Client: The target is a DUF2513 domain-containing protein from Pseudomonadota: MKRNWDTIREILLKVEECTLPAEVVRLSQFPKERAAEISYHAALLIEAGLVKGQVSQTIGPEVKDFFAQRLTWEGHEFLDSIRSNVVWEKTKSTFLEKGIEMTFDLVQSGASQVAGAMLRGAFGG

The starting minibinder is: MSELDKELVKLGKRMYKKYKNNPRFLERVPDEYIEIMEDDEAFSQPMFVVVASLQTILDIMKEDGDKSDDYKEVERLLNLYFENQ

Predicted structure:
């Protein structure tokens, strides 16, 4: 399964809403038809260190449940770069127009540049 | 098994008996977890299943405005569990 960056952003936003230790994001909070997609991305986010959490180790379904507890420092920094819907949509369209594959570093730096350009236009105007 | 894990298993079994016929619990908990929770030979239930079941029950309690001693105990133990992860 290829990484879906919209799904990554969605999960990060949902995890950010957690405030108490027992407030966790779980697979059951998403539509069942998305279970494989959500499970895959949540596991990657936990393994990559953007989300502090646990992935199911039980003998069970092919799709693993998880506890996504909070964003790590790195998770917050990445989410902040793509938080704005306007910045995010412009970033995605730029990658598509240039035919460049999204990576963590390129998305973060690209989104920062999009935000910077928007600010320069606002101050220059 | 830690003392917290023993407390969670004991509470998990008690709360499961109370919620096993609740429609929201049955809808939100995977059938595979129900099968595991029904096994009375479960001296070593996977902690993930116990915690997931209690977390689901806590959500239902919050929706119902439950302020009982059961609510307070489930919330306390789950907060301790996740704080120690």
């Amino acid at each position: 399964m290829k990484r879906n960056w919209d799904t990554i952003r969605e999960i990060l936003l949902k995890v950010e809403e957690c405030t108490l230790p027992a407030e966790v994001v779980r697979l059951s909070q998403f539509p069942k038809e998305r279970a494989a997609e959500i499970s895959y991305h949540a596991a990657l986010l936990i393994e990559a260190g953007l989300v502090k959490g646990q992935v199911s180790q039980t003998i069970g379904p092919e799709v693993k449940d998880f506890f996504a507890q909070r964003l790590t420092w790195e998770g917050h920094e990445f989410l902040d770069s793509i938080r704005s819907n306007v910045v995010w949509e412009k970033t995605k369209s730029t990658f598509l127009e240039k035919g460049i594959e999204m990576t963590f570093d390129l998305v973060q730096s690209g989104a920062s540049q999009v935000a910077g350009a928007m600010l320069r236009g606002a101050f220059g105007g | 098994m830690s003392e917290l894990d023993k407390e969670l298993v004991k509470l998990g079994k008690r709360m499961y008996k109370k919620y096993k016929n609740n429609p929201r619990f049955l809808e939100r908990v995977p059938d595979e977890y129900i099968e595991i929770m029904e096994d009375d030979e479960a001296f070593s239930q996977p902690m993930f299943v116990v915690v997931a079941s209690l977390q689901t029950i806590l959500d239902i309690m919050k929706e119902d405005g439950d302020k009982s001693d059961d609510y307070k105990e489930v919330e306390r133990l789950l907060n301790l569990y996740f704080e120690n992860q």

Consultant: Every structure and binding outcome here is a computed prediction, not a measurement.

Client: The binder's Phe48 rests against the target's Gln54, Val55, Ser56, Asp65, Phe66 and Phe67. How does swapping phenylalanine 48 to valine compare with the start?

Consultant: It probably underperforms, so the start remains the parent sequence, the best design so far. Val48 reaches only the target's Phe67, and seems too small to cover the surface that the ring spans.

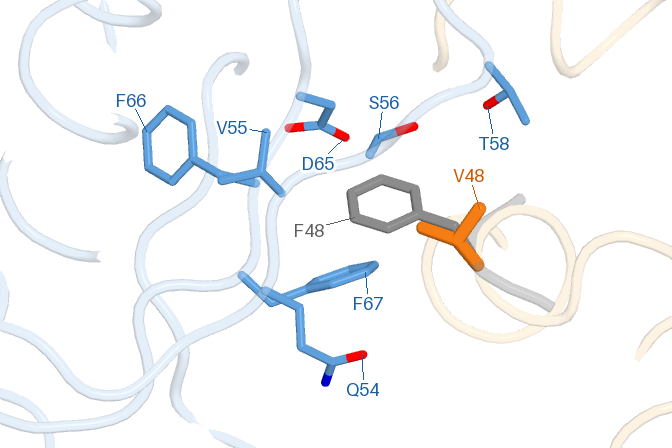
Phenylalanine 48 to valine, with the old side chain gray, the new one orange and target residues, including Ser56, Asp65, Phe66 and Phe67, blue. Throughout, dashed lines are the polar contacts of just the one model drawn; the text goes by what most predictions agree on, which may be fewer bonds.

Client: The binder's Ala52, in a helix, touches the target's Phe67 and makes a backbone hydrogen bond to its Arg26. Does alanine 52 to isoleucine improve or worsen binding?

Consultant: It worsens predicted binding by a large margin. Ile52 presses against both residues, but the hydrogen bond is gone. A bulky, branched side chain may keep Arg26 from reaching the binder's backbone.

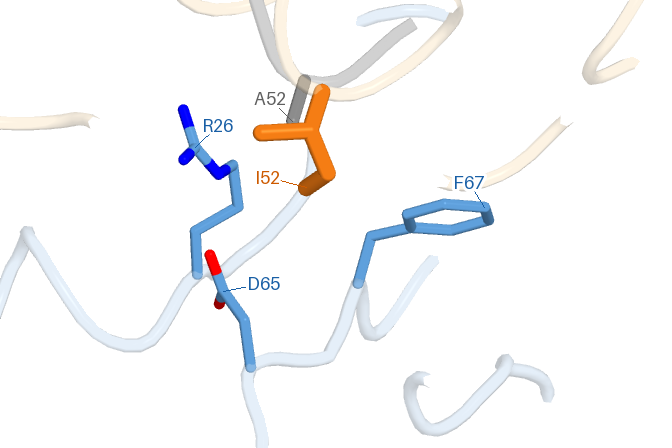
Alanine 52 to isoleucine, beside target Arg26, Asp65 and Phe67.

Client: Tyr81, in the binder's last helix, hydrogen-bonds to the target's Gln54. Is the tyrosine 81 to tryptophan candidate a weaker or stronger partner?

Consultant: Stronger, the predictions suggest, and it becomes the parent sequence. Trp81 gives up that bond and lies against the target's Phe67, while the binder's Tyr33 gains contact with target Thr58. Covering an aromatic side chain with the broad indole ring is plausibly worth more than the polar link.

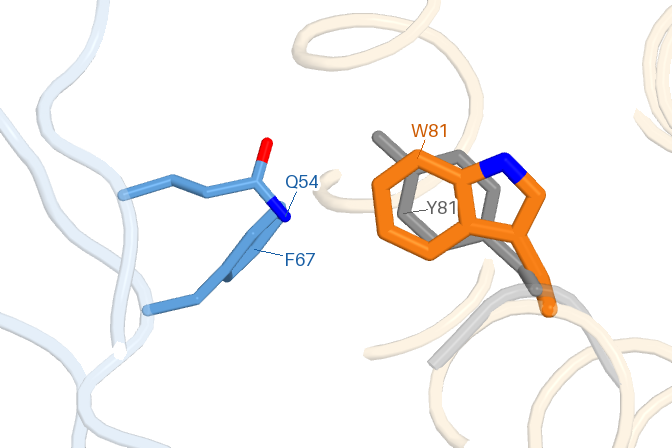
Tyrosine 81 to tryptophan, with target Gln54 and Phe67.

Client: In this parent sequence, Phe48 contacts the target's Val55, Ser56, Asp65, Phe66 and Phe67. Would phenylalanine 48 to tyrosine hurt binding?

Consultant: Yes, it's predicted to hurt. Tyr48 keeps most of those contacts and adds a hydrogen bond to the backbone of Phe66, but loses Val55. The bond may not repay the cost of taking the hydroxyl out of water and fitting it in.

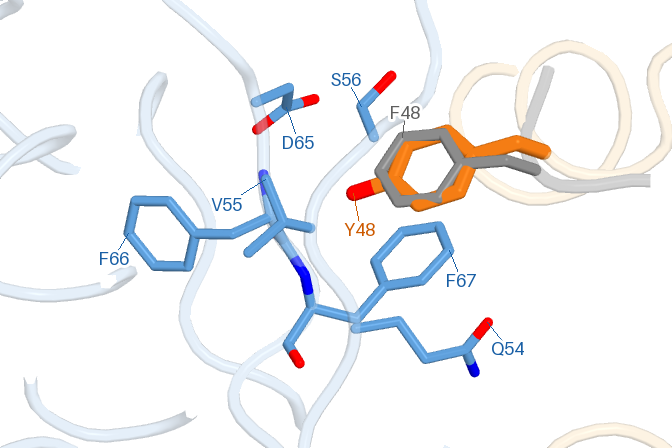
Phenylalanine 48 to tyrosine, among target Val55, Ser56, Asp65, Phe66 and Phe67.

Client: Relative to the parent sequence, with its ring on that same patch, would phenylalanine 48 to leucine raise or lower binding?

Consultant: It's expected to lower it. Leu48 touches only the target's Phe67, and the binder's Trp81 loses its own contact there. Being hydrophobic is apparently not enough: the site seems to suit a flat ring without a polar tip.

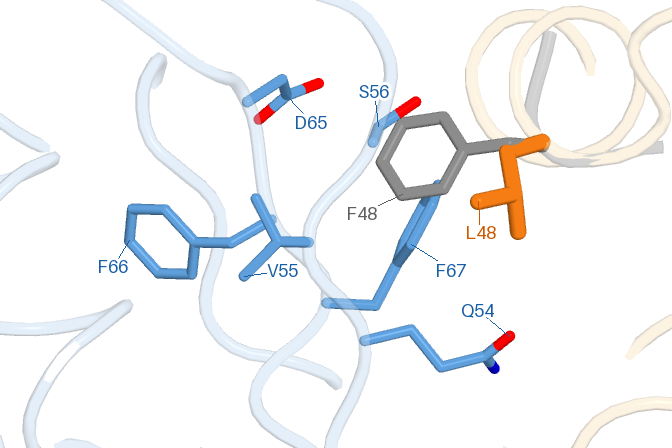
Phenylalanine 48 to leucine, facing target Val55, Ser56, Asp65, Phe66 and Phe67.

Client: Back at Ala52, which meets the target's Arg26 and Phe67, how does alanine 52 to serine compare?

Consultant: It probably matches the parent sequence, so alanine stays. Ser52 preserves both the backbone bond to Arg26 and the contact with Phe67, presumably because it is nearly as small. A salt bridge also appears between binder Asp59 and Arg26, without evident benefit.

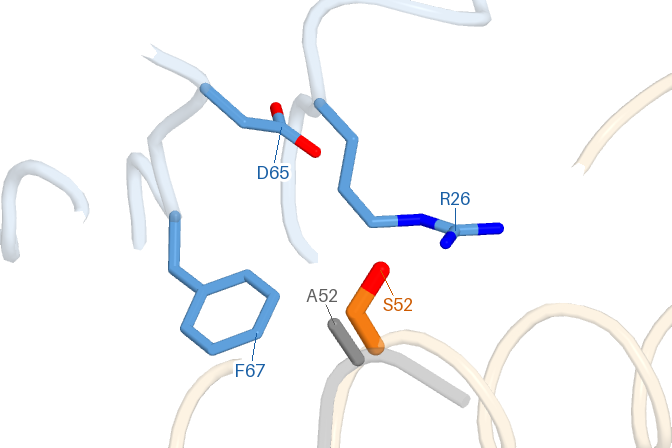
Alanine 52 to serine, near target Arg26, Asp65 and Phe67.

Client: Asn79, in the binder's last helix, hydrogen-bonds to the backbone of Ala22 in a target loop. Can you tell me whether asparagine 79 to valine improves or worsens binding?

Consultant: It worsens it in the predictions. Val79 touches the target's Pro21, but the hydrogen bond disappears, as does the contact between binder Phe82 and Pro21. A nonpolar side chain cannot pair with the loop's backbone, which likely explains the loss.

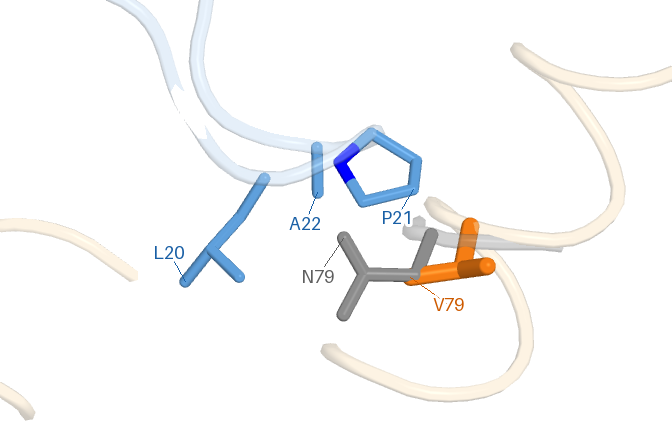
Asparagine 79 to valine, beside target Leu20, Pro21 and Ala22.

Client: Does asparagine 79 to leucine, replacing that same partner of target Ala22, make a weaker or stronger binder?

Consultant: A much weaker one, as modelled. Leu79 also meets Pro21, with the same loss of the hydrogen bond and of Phe82's contact there. Its extra length may crowd the loop, though the contacts don't clearly explain the steeper drop.

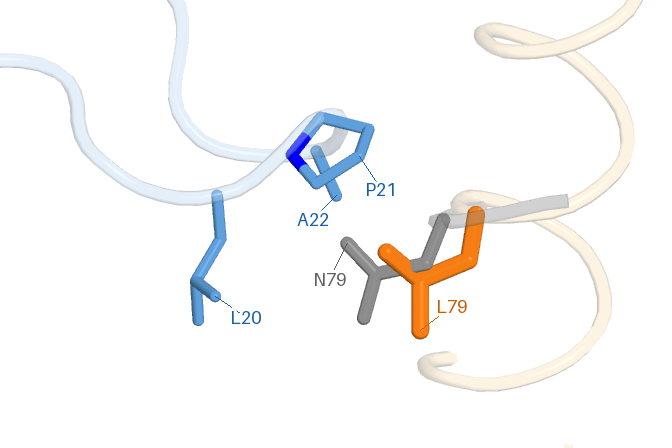
Asparagine 79 to leucine, with target Leu20, Pro21 and Ala22.

Client: Pro46 sits in a binder loop and has no lasting contact with the target. Would proline 46 to asparagine hurt?

Consultant: No, it's predicted to help, and the swap joins Trp81 in the parent sequence. Asn46 has no consistent target contact in this candidate either. Elsewhere, binder Gln55 trades its bond to target Ala22 for one to Arg26 and contact with Val24. A more flexible loop might let the neighboring helix settle differently, but that is only an inference.

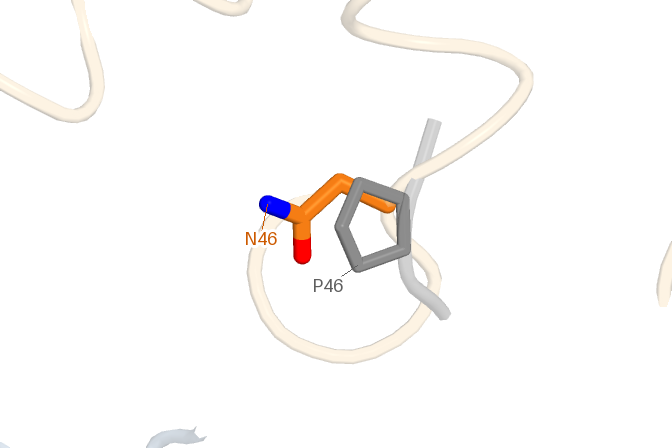
Proline 46 to asparagine, with no target residue near enough to draw.

Client: The binder's Asp59 only grazes target Gln29, and its Leu78 just brushes target Ala22. Would aspartate 59 to histidine together with leucine 78 to tryptophan raise or lower binding?

Consultant: The pair is expected to lower it sharply. His59 finds no stable partner. Trp78 bonds to the backbone of Ala22 and lies against target Ala22, Val24 and Phe67, but binder Asn79 loses its hold on Pro21 and Ala22, and binder Ala52 leaves Phe67. The large ring may displace better interactions, although neither swap can be blamed alone.

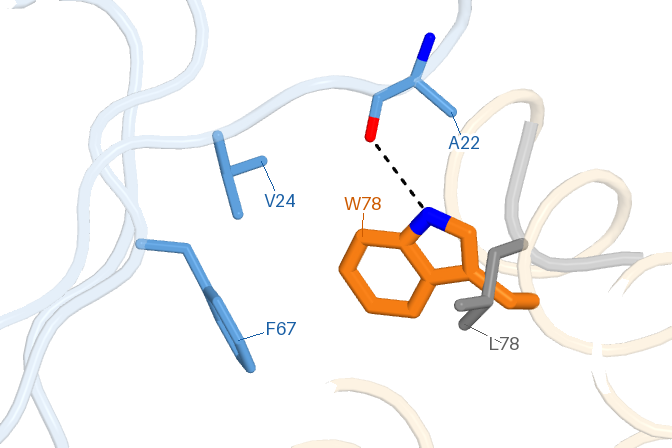
Leucine 78 to tryptophan, among target Ala22, Val24 and Phe67.

Client: Tyr33, on a binder helix, leans on Thr58 in a target loop. Evaluate tyrosine 33 to asparagine against the parent sequence.

Consultant: It probably performs about the same, and isn't carried forward. Asn33 hardly reaches Thr58, which suggests either that the ring contributes little or that shifts elsewhere compensate.

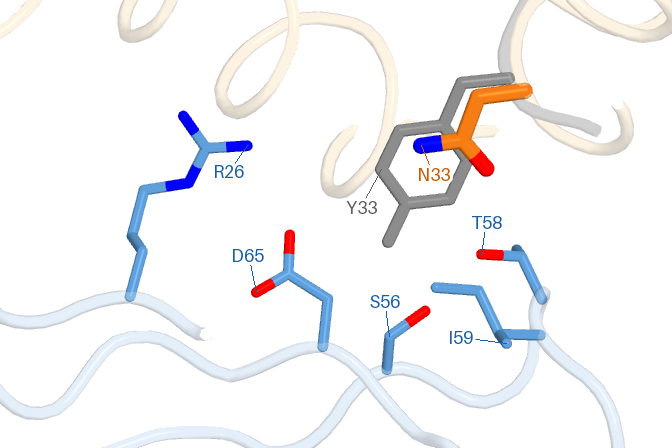
Tyrosine 33 to asparagine, with target residues including Ser56, Thr58 and Asp65.

Client: The binder's helical Lys62 forms a salt bridge with the target's Glu23. Does lysine 62 to histidine improve or worsen binding?

Consultant: Neither; the prediction looks neutral, and lysine stays. His62 loses the bridge and makes no regular contact in its place. Water competes for charged groups, so such a pair may add little overall.

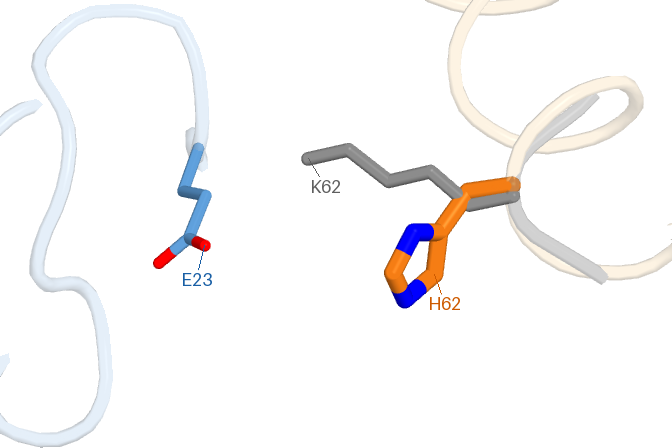
Lysine 62 to histidine, opposite target Glu23.

Client: The binder's Glu32, in a helix, touches target Pro61, and its terminal Gln85 makes a backbone hydrogen bond to target Lys52. Is a candidate with glutamate 32 to phenylalanine and glutamine 85 to tyrosine weaker or stronger?

Consultant: Apparently neither, going by the predictions, so the parent sequence stands. Phe32 touches target Thr58 as well as Pro61, and Tyr85 keeps the backbone bond, which needs no particular side chain. The rings seem to add little, though opposing effects could cancel.

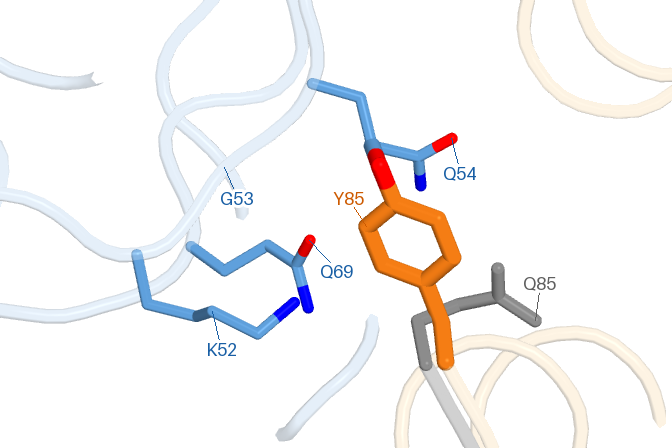
Glutamine 85 to tyrosine, near target Lys52, Gly53, Gln54 and Gln69.

Client: Ala52 still sits against target Phe67 with its backbone bonded to Arg26. Would alanine 52 to glutamine hurt how the binder sticks?

Consultant: Yes, it's expected to. Gln52 keeps Phe67 and hydrogen-bonds to the target's Asp65, but loses the backbone bond to Arg26, just as isoleucine does. With serine tolerated, size looks like the constraint here.

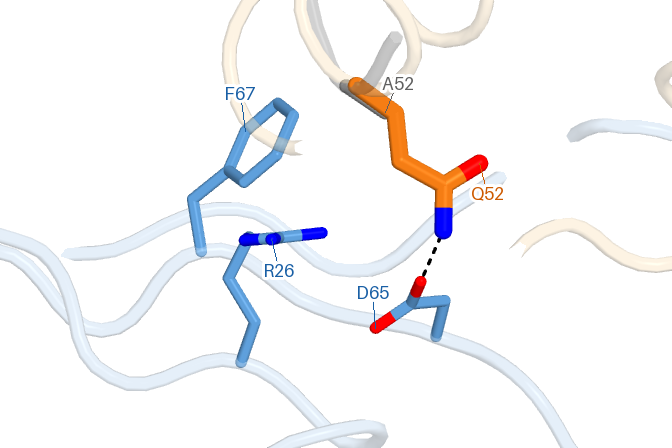
Alanine 52 to glutamine, beside target Arg26, Asp65 and Phe67.

Client: Leu78, in the binder's last helix, only skims target Ala22. Relative to the parent sequence, would leucine 78 to isoleucine raise or lower binding?

Consultant: Lower it, according to the predictions. Ile78 actually makes firmer contact with Ala22, so the local contacts don't explain the result. Branching next to the backbone suits a helix less well, which could contribute.

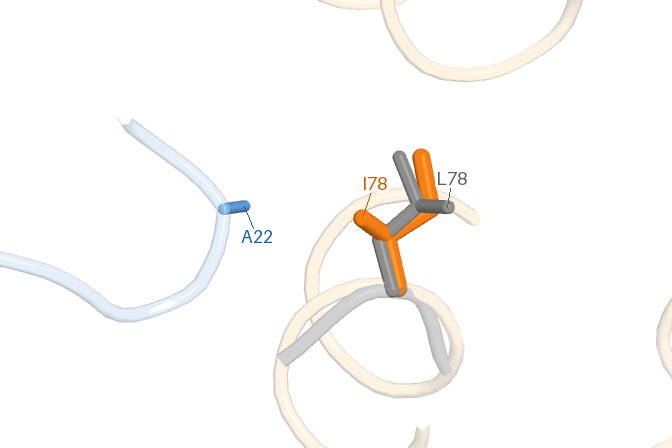
Leucine 78 to isoleucine, next to target Ala22.

Client: The binder's helical Glu27 hydrogen-bonds through its backbone to the target's Lys32. How does glutamate 27 to aspartate compare?

Consultant: It probably ties with the parent sequence, which stays unchanged. Asp27 keeps that bond and adds a salt bridge to Lys32. As at position 62, a charge pair seems to count for little.

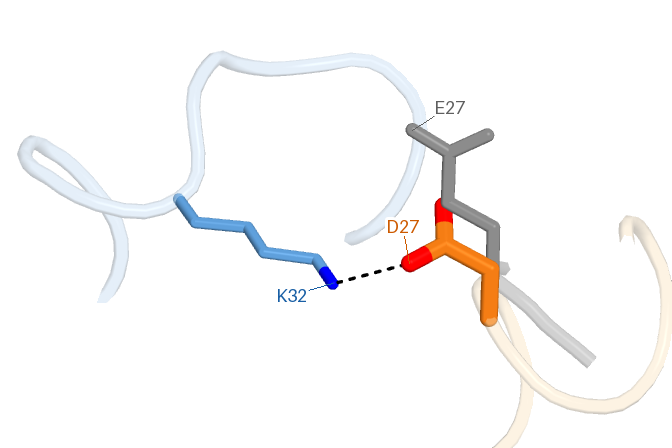
Glutamate 27 to aspartate, with target Lys32.

Client: Leu8, in the binder's first helix, has no persistent target contact, while its helical Leu58 lightly brushes target Ala22. Do leucine 8 to valine and leucine 58 to tyrosine together improve or worsen binding?

Consultant: They improve predicted binding, and both are kept. Val8 still doesn't engage the target, whereas Tyr58 settles against Ala22. The binder's Leu78 also closes on Ala22, and its Gln55 regains a bond to that residue's backbone. A snugger fit around this loop is a plausible reason, but no candidate separates the two swaps.

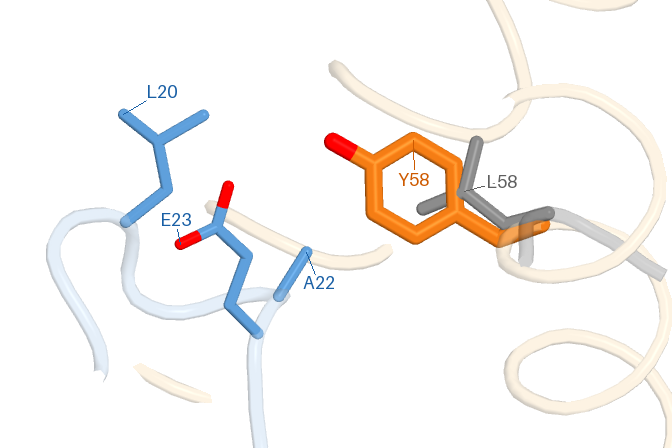
Leucine 58 to tyrosine, beside target Leu20, Ala22 and Glu23.

Client: Which design comes out best overall?

Consultant: The one combining leucine 8 to valine, proline 46 to asparagine, leucine 58 to tyrosine and tyrosine 81 to tryptophan: MSELDKEVVKLGKRMYKKYKNNPRFLERVPDEYIEIMEDDEAFSQNMFVVVASLQTIYDIMKEDGDKSDDYKEVERLLNLWFENQ

It is predicted to bind far better than the start, with a confidently modelled interface. In this complex, binder Asn46 also hydrogen-bonds to target Thr58.

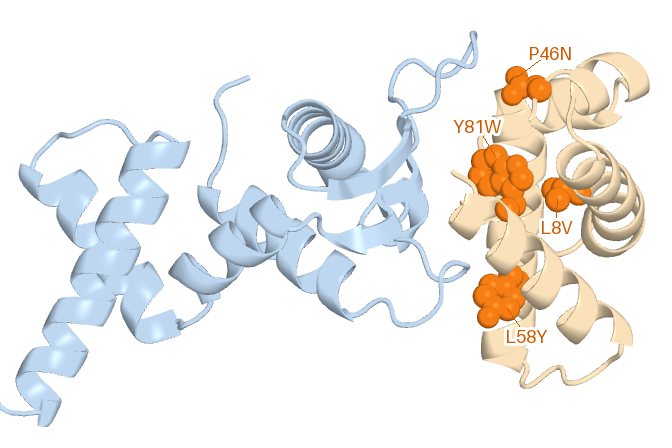
The whole final complex, with the target pale blue, the binder pale orange and the side chains that differ from the start as orange spheres.

Client: So what does this target want from a binder?

Consultant: The predictions favor aromatic packing around the target's Phe67, with phenylalanine at binder position 48 and tryptophan at 81. The binder's Phe82 also spans that site and the Pro21 to Val24 loop, though no swap tests it. Position 52 does best small, as alanine or serine, leaving its backbone available to target Arg26, which binder Gln55 and Thr56 also engage. At the target's Ala22, they favor asparagine at 79 for its hydrogen bond, and tyrosine at 58, at least alongside valine at 8. In the binder's loop, asparagine is preferred to proline at 46.

They argue against valine, leucine or tyrosine at 48, larger residues at 52, aliphatic residues at 79, and isoleucine at 78, as well as tryptophan there combined with histidine at 59. Gaining or losing the salt bridges seen here changes little, and a new contact tends to disappoint when it costs the hydrogen bond made by binder position 52 or 79.